# Fitting an antibody to poxvirus glutaredoxin-1

The binder, an antibody Fv, covers a surface of poxvirus glutaredoxin-1 where helices flank short strands and acidic residues border hydrophobic patches.

Target: MAQKFVTDKIKEDRITLFIKEGCPFCKRAIDFLTQRQFRKYKLSIYDIAEFKQEHELRDYFYTSTGANTVPRIFIGLTSIGGYSDMIELYQTGELYDMISVAKC

Starting binder: VH: EVQLVESGGGLVQPGGSLRLSCAASGFKLAYQFMHWVRQAPGKGLEWVAYINVYLDEKYYADSVKGRFTISADTSKNTAYLQMNSLRAEDTAVYYCARGNNTGIVRFGGPGPLEYWGQGTLVTVSS VL: DIQMTQSPSSLSASVGDRVTITCRASQSIFFVLAWYQQKPGKAPKLLIYSARRLQSGVPSRFSGSRSGTDFTLTISSLQPEDFATYYCQQGYSLSPTFGQGTKVEIK

Modelled complex:
Amino acid sequence: MAQKFVTDKIKEDRITLFIKEGCPFCKRAIDFLTQRQFRKYKLSIYDIAEFKQEHELRDYFYTSTGANTVPRIFIGLTSIGGYSDMIELYQTGELYDMISVAKC
Amino acid sequence: EVQLVESGGGLVQPGGSLRLSCAASGFKLAYQFMHWVRQAPGKGLEWVAYINVYLDEKYYADSVKGRFTISADTSKNTAYLQMNSLRAEDTAVYYCARGNNTGIVRFGGPGPLEYWGQGTLVTVSS
Amino acid sequence: DIQMTQSPSSLSASVGDRVTITCRASQSIFFVLAWYQQKPGKAPKLLIYSARRLQSGVPSRFSGSRSGTDFTLTISSLQPEDFATYYCQQGYSLSPTFGQGTKVEIK
Repeated sequence: MAQKFVTDKIKEDRITLFIKEGCPFCKRAIDFLTQRQFRKYKLSIYDIAEFKQEHELRDYFYTSTGANTVPRIFIGLTSIGGYSDMIELYQTGELYDMISVAKC
Repeated sequence: EVQLVESGGGLVQPGGSLRLSCAASGFKLAYQFMHWVRQAPGKGLEWVAYINVYLDEKYYADSVKGRFTISADTSKNTAYLQMNSLRAEDTAVYYCARGNNTGIVRFGGPGPLEYWGQGTLVTVSS
Repeated sequence: DIQMTQSPSSLSASVGDRVTITCRASQSIFFVLAWYQQKPGKAPKLLIYSARRLQSGVPSRFSGSRSGTDFTLTISSLQPEDFATYYCQQGYSLSPTFGQGTKVEIK
């Protein structure tokens, strides 16, 4: 159930965010990825409240990505982690390379 | 303090069976990806199988599919490899390893093998 | 089936040399590539994960890089303890295959 929820939403051609309303790091991730330099890339955002059994979904994130926190960020079909992981990749210049490889 | 200890290796005739055990300590198997990797004498590493213990999802190399079964018993914190219909080419040191799904990972796929046991030798010979 | 082709299969080098080992994937594996070091009679040890990231406790002389489907492990200044066999492994597919290995020997 949780696996299908996630696999139905992530796509090869886009960045996908799993967030929860009211989460400060989720807001920062959204603000960051909606800036002008990222506007040309497809971005899908899903609130985990859409899934009825939230802790089942968080357990699935833990086993599949190494953390159960939000935001969960995907470039194409690969997990890159949360907000701080994304910012670290940006600061090293790797984020653009990964987005380009994923054909976002 | 993560440790993995393999046991159950030995000498077996072709067509025979063995069950390998991987006793884990310092962590709980229930949320882990557990792997078996083998190495024939003087050869490279060959991935054999992994299990996503949380989902009980099992994946096998083509060379062992239908003959080997990976499993986990979370109450004993132990992973297993049941090896049936053994062949001479199955002769190898068998390692168990734990995957780590942090970092850049294919969703639903295995992570890199952060912890390894010391291996147990399986010899298939008449 | 994603095949991982390592080159060279072996090399000889001296302490202090810069050593480069290449691993080529038969199809895209994104950045999902790990490097391992194995010494005789020992279990492999994870060096690099996610193509470029250094595992905790691994010396900074080890680095990884990616160009398309070609991945490179570099040892910037070879030390006596670095004489070993090195393996790459992709984890992008549900069959996480290894390269055939590269043996680094003392010259």

H: and L: mark the binder's heavy and light chains, and target residues have no prefix. Numbering is sequential along each chain. All structures and binding changes come from computation, without confirmation by measurement. Each variant is built on the incumbent, the best design so far.

## H:N101L + H:I104L + H:F107L

In CDR-H3, H:N101 grazes the stretch T63–G66 and H:I104 touches M98. H:F107 lies against V6, T7, I10, Y60, S64, T65 and F74. Does leucine at all three positions weaken the interaction?

Prediction: No, it tightens greatly, and this variant becomes the incumbent.

H:L101 settles onto T63–G66, although H:T102 leaves G66, and H:L104 adds I80. H:L107 keeps I10, Y60, F74 and a backbone hydrogen bond to L77. Better nonpolar packing may explain the gain, but no single replacement can be credited.

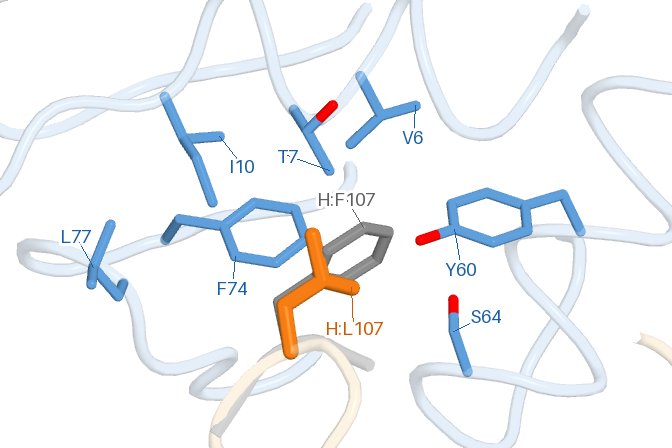
H:F107L is shown near I10, Y60 and F74, with the old side chain gray, the new one orange and target residues blue. Only one of the repeated predictions is pictured each time, with dashes for its possible hydrogen bonds; the description keeps to bonds found in a majority of the models.

## H:Y31R

H:Y31, in CDR-H1, now only brushes Y62 and T63. Does an arginine variant bind more tightly or more loosely than the incumbent?

Prediction: More tightly, and the replacement is kept.

H:R31 rests on T63 and forms a salt bridge with D59, which also gains a hydrogen bond from H:Y54. A long, flexible, positive side chain plausibly suits this acidic spot.

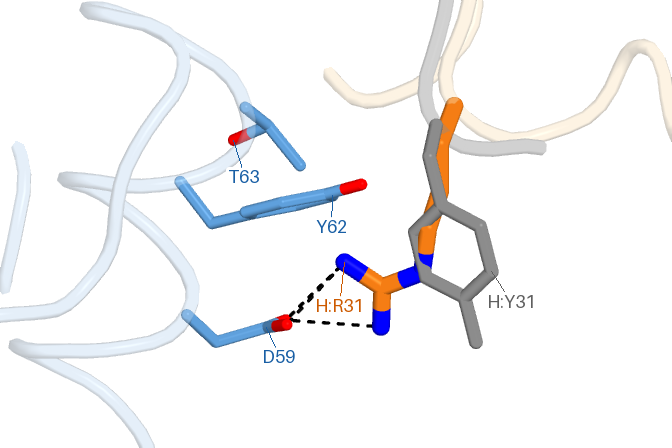
H:Y31R is shown with D59, Y62 and T63.

## H:N52H + H:L113I

Neither H:N52 in CDR-H2 nor H:L113 in CDR-H3 has a lasting target contact. If the incumbent acquires these replacements, which way does binding move?

Prediction: Upward, most likely, and both carry forward.

H:H52 meets T63 and hydrogen-bonds to S64. Nearby, H:R31 gains Y62, H:L55 gains Y60, and H:Y54 trades its D59 hydrogen bond for packing. H:I113 makes no steady contact, so the histidine's polar ring is the likelier contributor, though it is not tested alone.

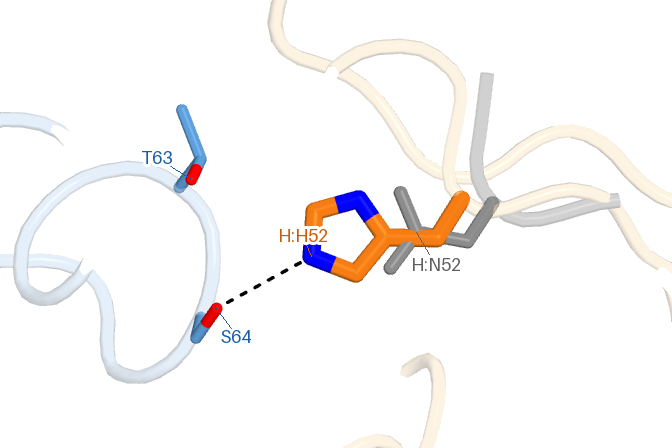
H:N52H is shown with T63 and S64.

## H:L101F + L:F30M + L:R53G

H:L101 covers T63–G66. L:F30, in CDR-L1, spans I75, T78, M98, V101 and A102, while L:R53, in CDR-L2, skims L89. Is this variant better, worse or the same for binding?

Prediction: Much worse, so the incumbent stays.

H:F101 keeps the leucine's partners, but L:M30 loses T78 and A102, and L:G53 loses touch with the target. L:F31 and the framework residue L:R66 both leave V101. Thinner coverage of this hydrophobic patch may be responsible.

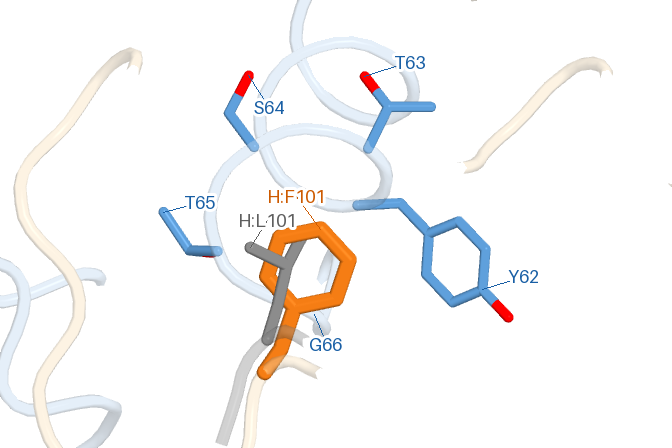
H:L101F is shown beside Y62 through G66.

## L:F31E

L:F31, in CDR-L1, lies against D97, M98 and V101. Does glutamate here weaken the interaction?

Prediction: Yes, it does, and the replacement is dropped.

The ring's packing disappears, and a negative charge now sits near E94 and D97. Both lost packing and repulsion probably contribute.

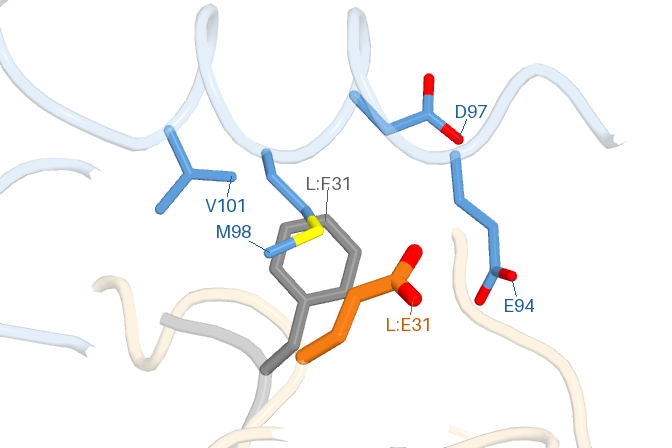
L:F31E is shown with E94, D97, M98 and V101.

## H:F33P + H:E57Q + H:R106Y

H:F33 in CDR-H1 grazes T63, H:E57 in CDR-H2 hydrogen-bonds to Q3, and H:R106 in CDR-H3 leans on L77. Is this variant's binding tighter or looser than the incumbent's?

Prediction: Far looser, and it is set aside.

The binder cannot be placed reliably, so no new contacts explain the result. Proline restricts the backbone and might distort CDR-H1, but either other replacement could matter.

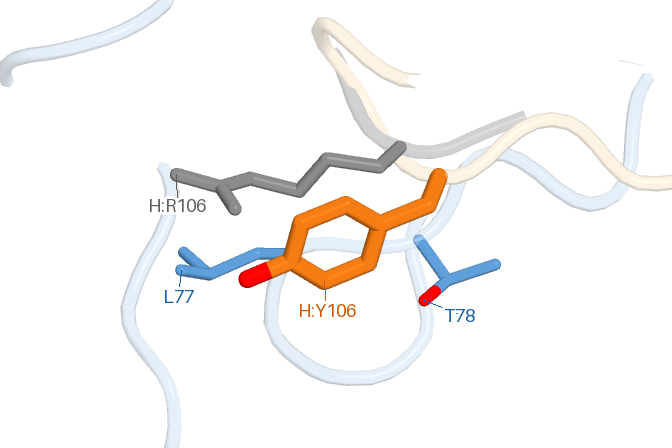
H:R106Y is shown with L77 and T78.

## H:R31N + H:H52T + L:F31K

H:R31 pairs with D59, H:H52 engages T63 and S64, and L:F31 covers D97, M98 and V101. Supposing all three are replaced, where does binding go?

Prediction: Sharply downward, most likely, leaving the incumbent in place.

No dependable arrangement of the complex emerges. Disturbing contacts on both chains together may remove too much support.

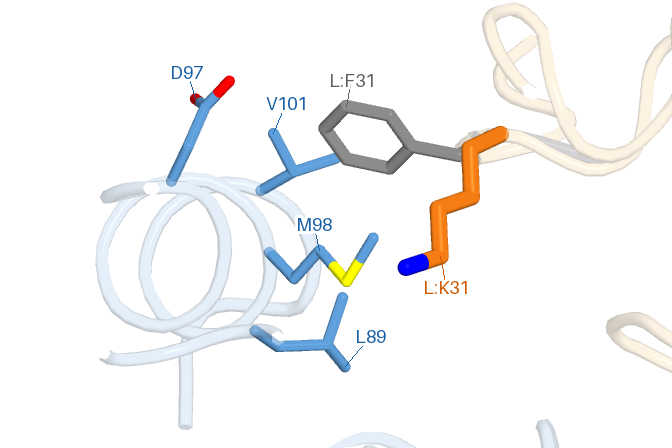
L:F31K, overlaid on the earlier design's pose, is shown with L89, D97, M98 and V101.

## H:L101I + L:F30L

H:L101 lies along T63–G66, and L:F30 reaches from I75 and T78 to the helix bearing M98. Does this variant bind better than the incumbent, worse or the same?

Prediction: Worse, and neither replacement is kept.

H:I101 retains only T65 and G66, and L:L30 only M98 and V101. Both remain hydrophobic, which suggests that shape and reach matter at one or both sites.

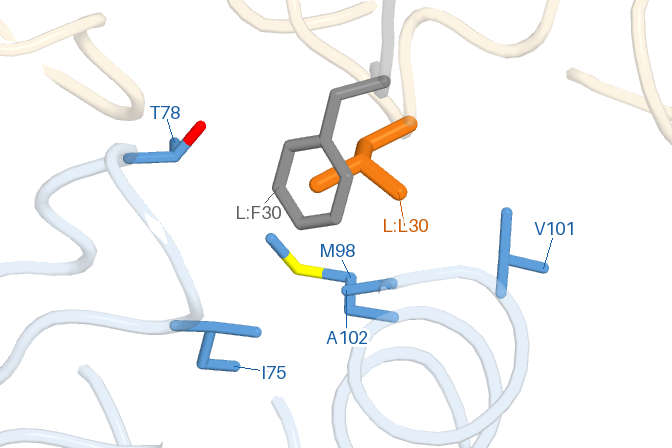
L:F30L is shown with I75, T78, M98, V101 and A102.

## H:Y54G + H:L55F + H:L101N

In CDR-H2, H:Y54 touches D59 and T63 and H:L55 touches Y60, while H:L101 covers the adjoining T63–G66. Do these replacements weaken the interaction?

Prediction: Yes, severely, so the incumbent stands.

H:G54 loses the tyrosine's contacts, and H:H52 releases T63 and S64. H:F55 still meets Y60, and H:N101 hydrogen-bonds to the backbone of Y62 and T63. The new bonds apparently cannot offset what is lost along this helix.

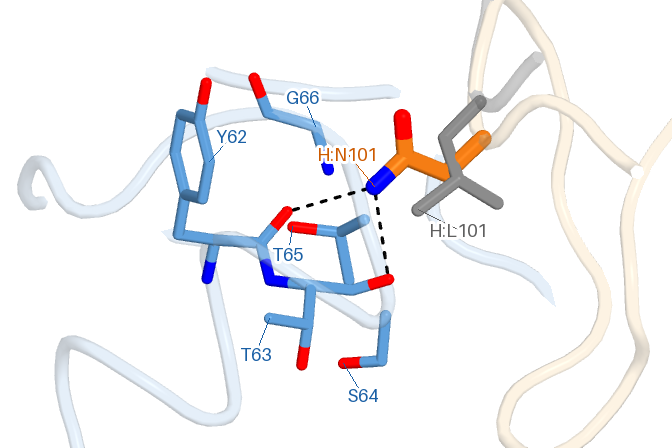
H:L101N is shown beside Y62 through G66.

## H:R31M + L:R52N

H:R31 forms a salt bridge with D59, as L:R52 in CDR-L2 does with E94 and D97. Does this variant hold the target more tightly or more loosely?

Prediction: Neither; it binds about as well, and the incumbent remains.

H:M31 still lies against Y62 and T63, L:N52 hydrogen-bonds to E94, and L:R66 now pairs with D97. The replaced salt bridges seem dispensable, perhaps because these contacts compensate.

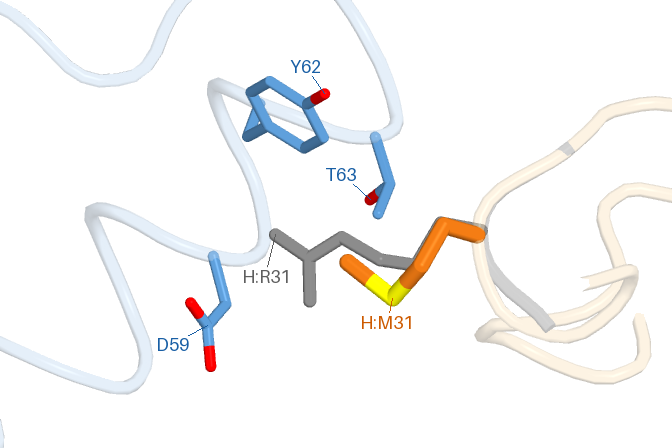
H:R31M is shown with D59, Y62 and T63.

## H:L55F + L:F30V + L:Y92L

H:L55 touches Y60, L:F30 covers the patch around I75 and M98, and L:Y92 in CDR-L3 brushes T78. With these replacements, which direction would binding take?

Prediction: Steeply downward, most likely, and none is retained.

H:F55 adds T63 and L:L92 stays marginal, while L:V30 loses I75, T78 and A102. Valine may be too short, although H:R31 and H:H52 also lose packing against T63.

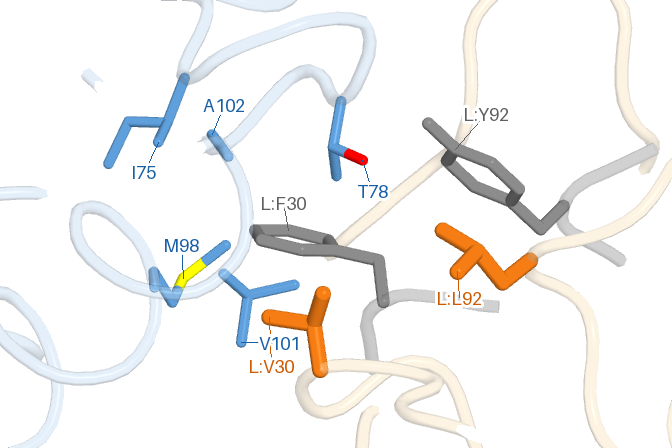
L:F30V + L:Y92L is shown with I75, T78, M98, V101 and A102.

## H:L104V

H:L104 sits against I80 and M98. Is valine better, worse or the same for binding?

Prediction: About the same, so leucine stays.

H:V104 reaches both residues, and L:Y92 settles against T78. This site appears to tolerate a smaller nonpolar side chain.

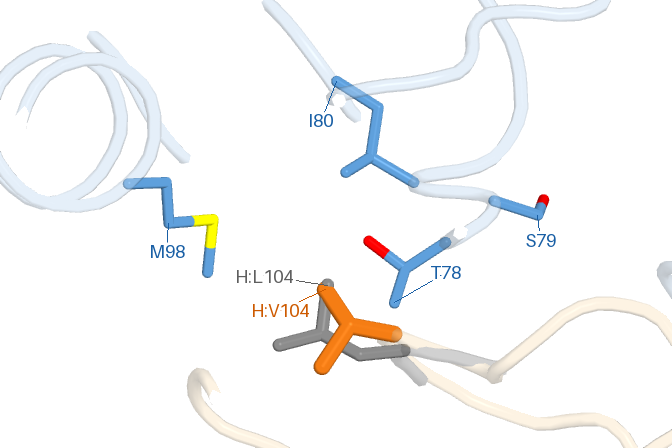
H:L104V is shown with T78, S79, I80 and M98.

## H:V105L + L:F30Y + L:F31R

H:V105, in CDR-H3, shares a backbone hydrogen bond with S79, while L:F30 and L:F31 both cover M98 and V101. Does replacing these three weaken the interaction?

Prediction: Yes, it weakens, and the incumbent holds.

H:L105 keeps the bond and takes over T65 from H:L101. L:R31 forms salt bridges with E94 and D97 but leaves V101, and L:Y30 loses I75, T78 and M98. Matching charges seemingly fail to repay the lost hydrophobic contact.

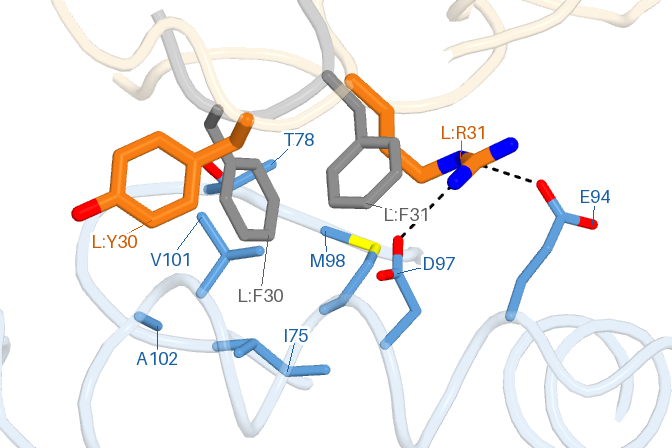
L:F30Y + L:F31R is shown near I75, E94, D97, M98 and V101.

## H:R31Y + H:L107P

H:R31 engages D59, Y62 and T63. H:L107 nestles among I10, Y60 and F74, its backbone bonded to L77. Is binding tighter or looser in this variant?

Prediction: Much looser, and it is discarded.

The modelled placement is too uncertain to give contacts. Tyrosine undoes an earlier gain, and proline, lacking a backbone NH, could disrupt the pairing with L77.

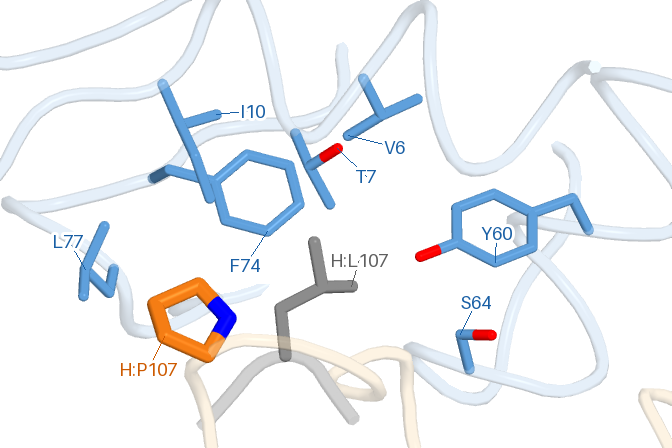
H:L107P, overlaid on the earlier design's pose, is shown near I10, Y60, F74 and L77.

## H:L104K

H:L104 faces I80 and M98. If the incumbent takes lysine here, which way does binding move?

Prediction: Far downward, most likely, so leucine is retained.

No trustworthy bound structure results. Since valine is tolerated, the probable cause is the cost of burying a charge against nonpolar residues.

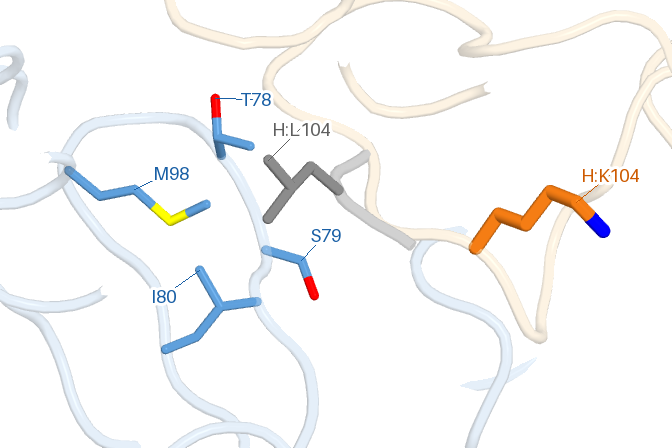
H:L104K, overlaid on the earlier design's pose, is shown with T78, S79, I80 and M98.

## What this target wants

The best design carries H:Y31R + H:N52H + H:N101L + H:I104L + H:F107L + H:L113I. It is predicted to bind far better than the start, with a confidently modelled interface.

Final binder: VH: EVQLVESGGGLVQPGGSLRLSCAASGFKLARQFMHWVRQAPGKGLEWVAYIHVYLDEKYYADSVKGRFTISADTSKNTAYLQMNSLRAEDTAVYYCARGNLTGLVRLGGPGPIEYWGQGTLVTVSS VL: DIQMTQSPSSLSASVGDRVTITCRASQSIFFVLAWYQQKPGKAPKLLIYSARRLQSGVPSRFSGSRSGTDFTLTISSLQPEDFATYYCQQGYSLSPTFGQGTKVEIK

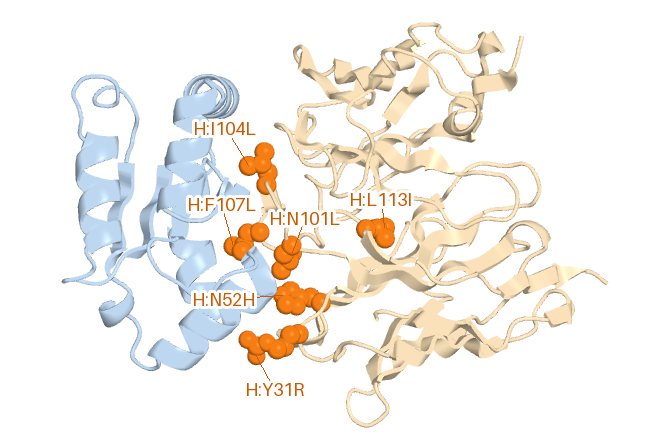
The final complex is shown with the target pale blue, the binder pale orange and side chains that differ from the start as orange spheres.

The predictions favor aliphatic contacts from CDR-H3: leucine at H:101 against T63–G66, leucine or valine at H:104 against I80 and M98, and leucine at H:107 against I10, Y60 and F74. Backbone hydrogen bonds tie this loop to L77 and S79.

Along the D59–S64 helix, they favor arginine over tyrosine at H:31, with methionine a possible alternative, alongside histidine at H:52 and tyrosine at H:54. On the light chain, they favor phenylalanine at L:30 and L:31 over the M98 and V101 patch, and a positive or neutral polar partner for E94 at L:52.

They argue against lysine at H:104 and glutamate at L:31. Less certainly, because the evidence comes from combined replacements, they disfavor smaller or more polar residues at L:30, proline at H:33 or H:107, and giving up packing to gain polar contacts.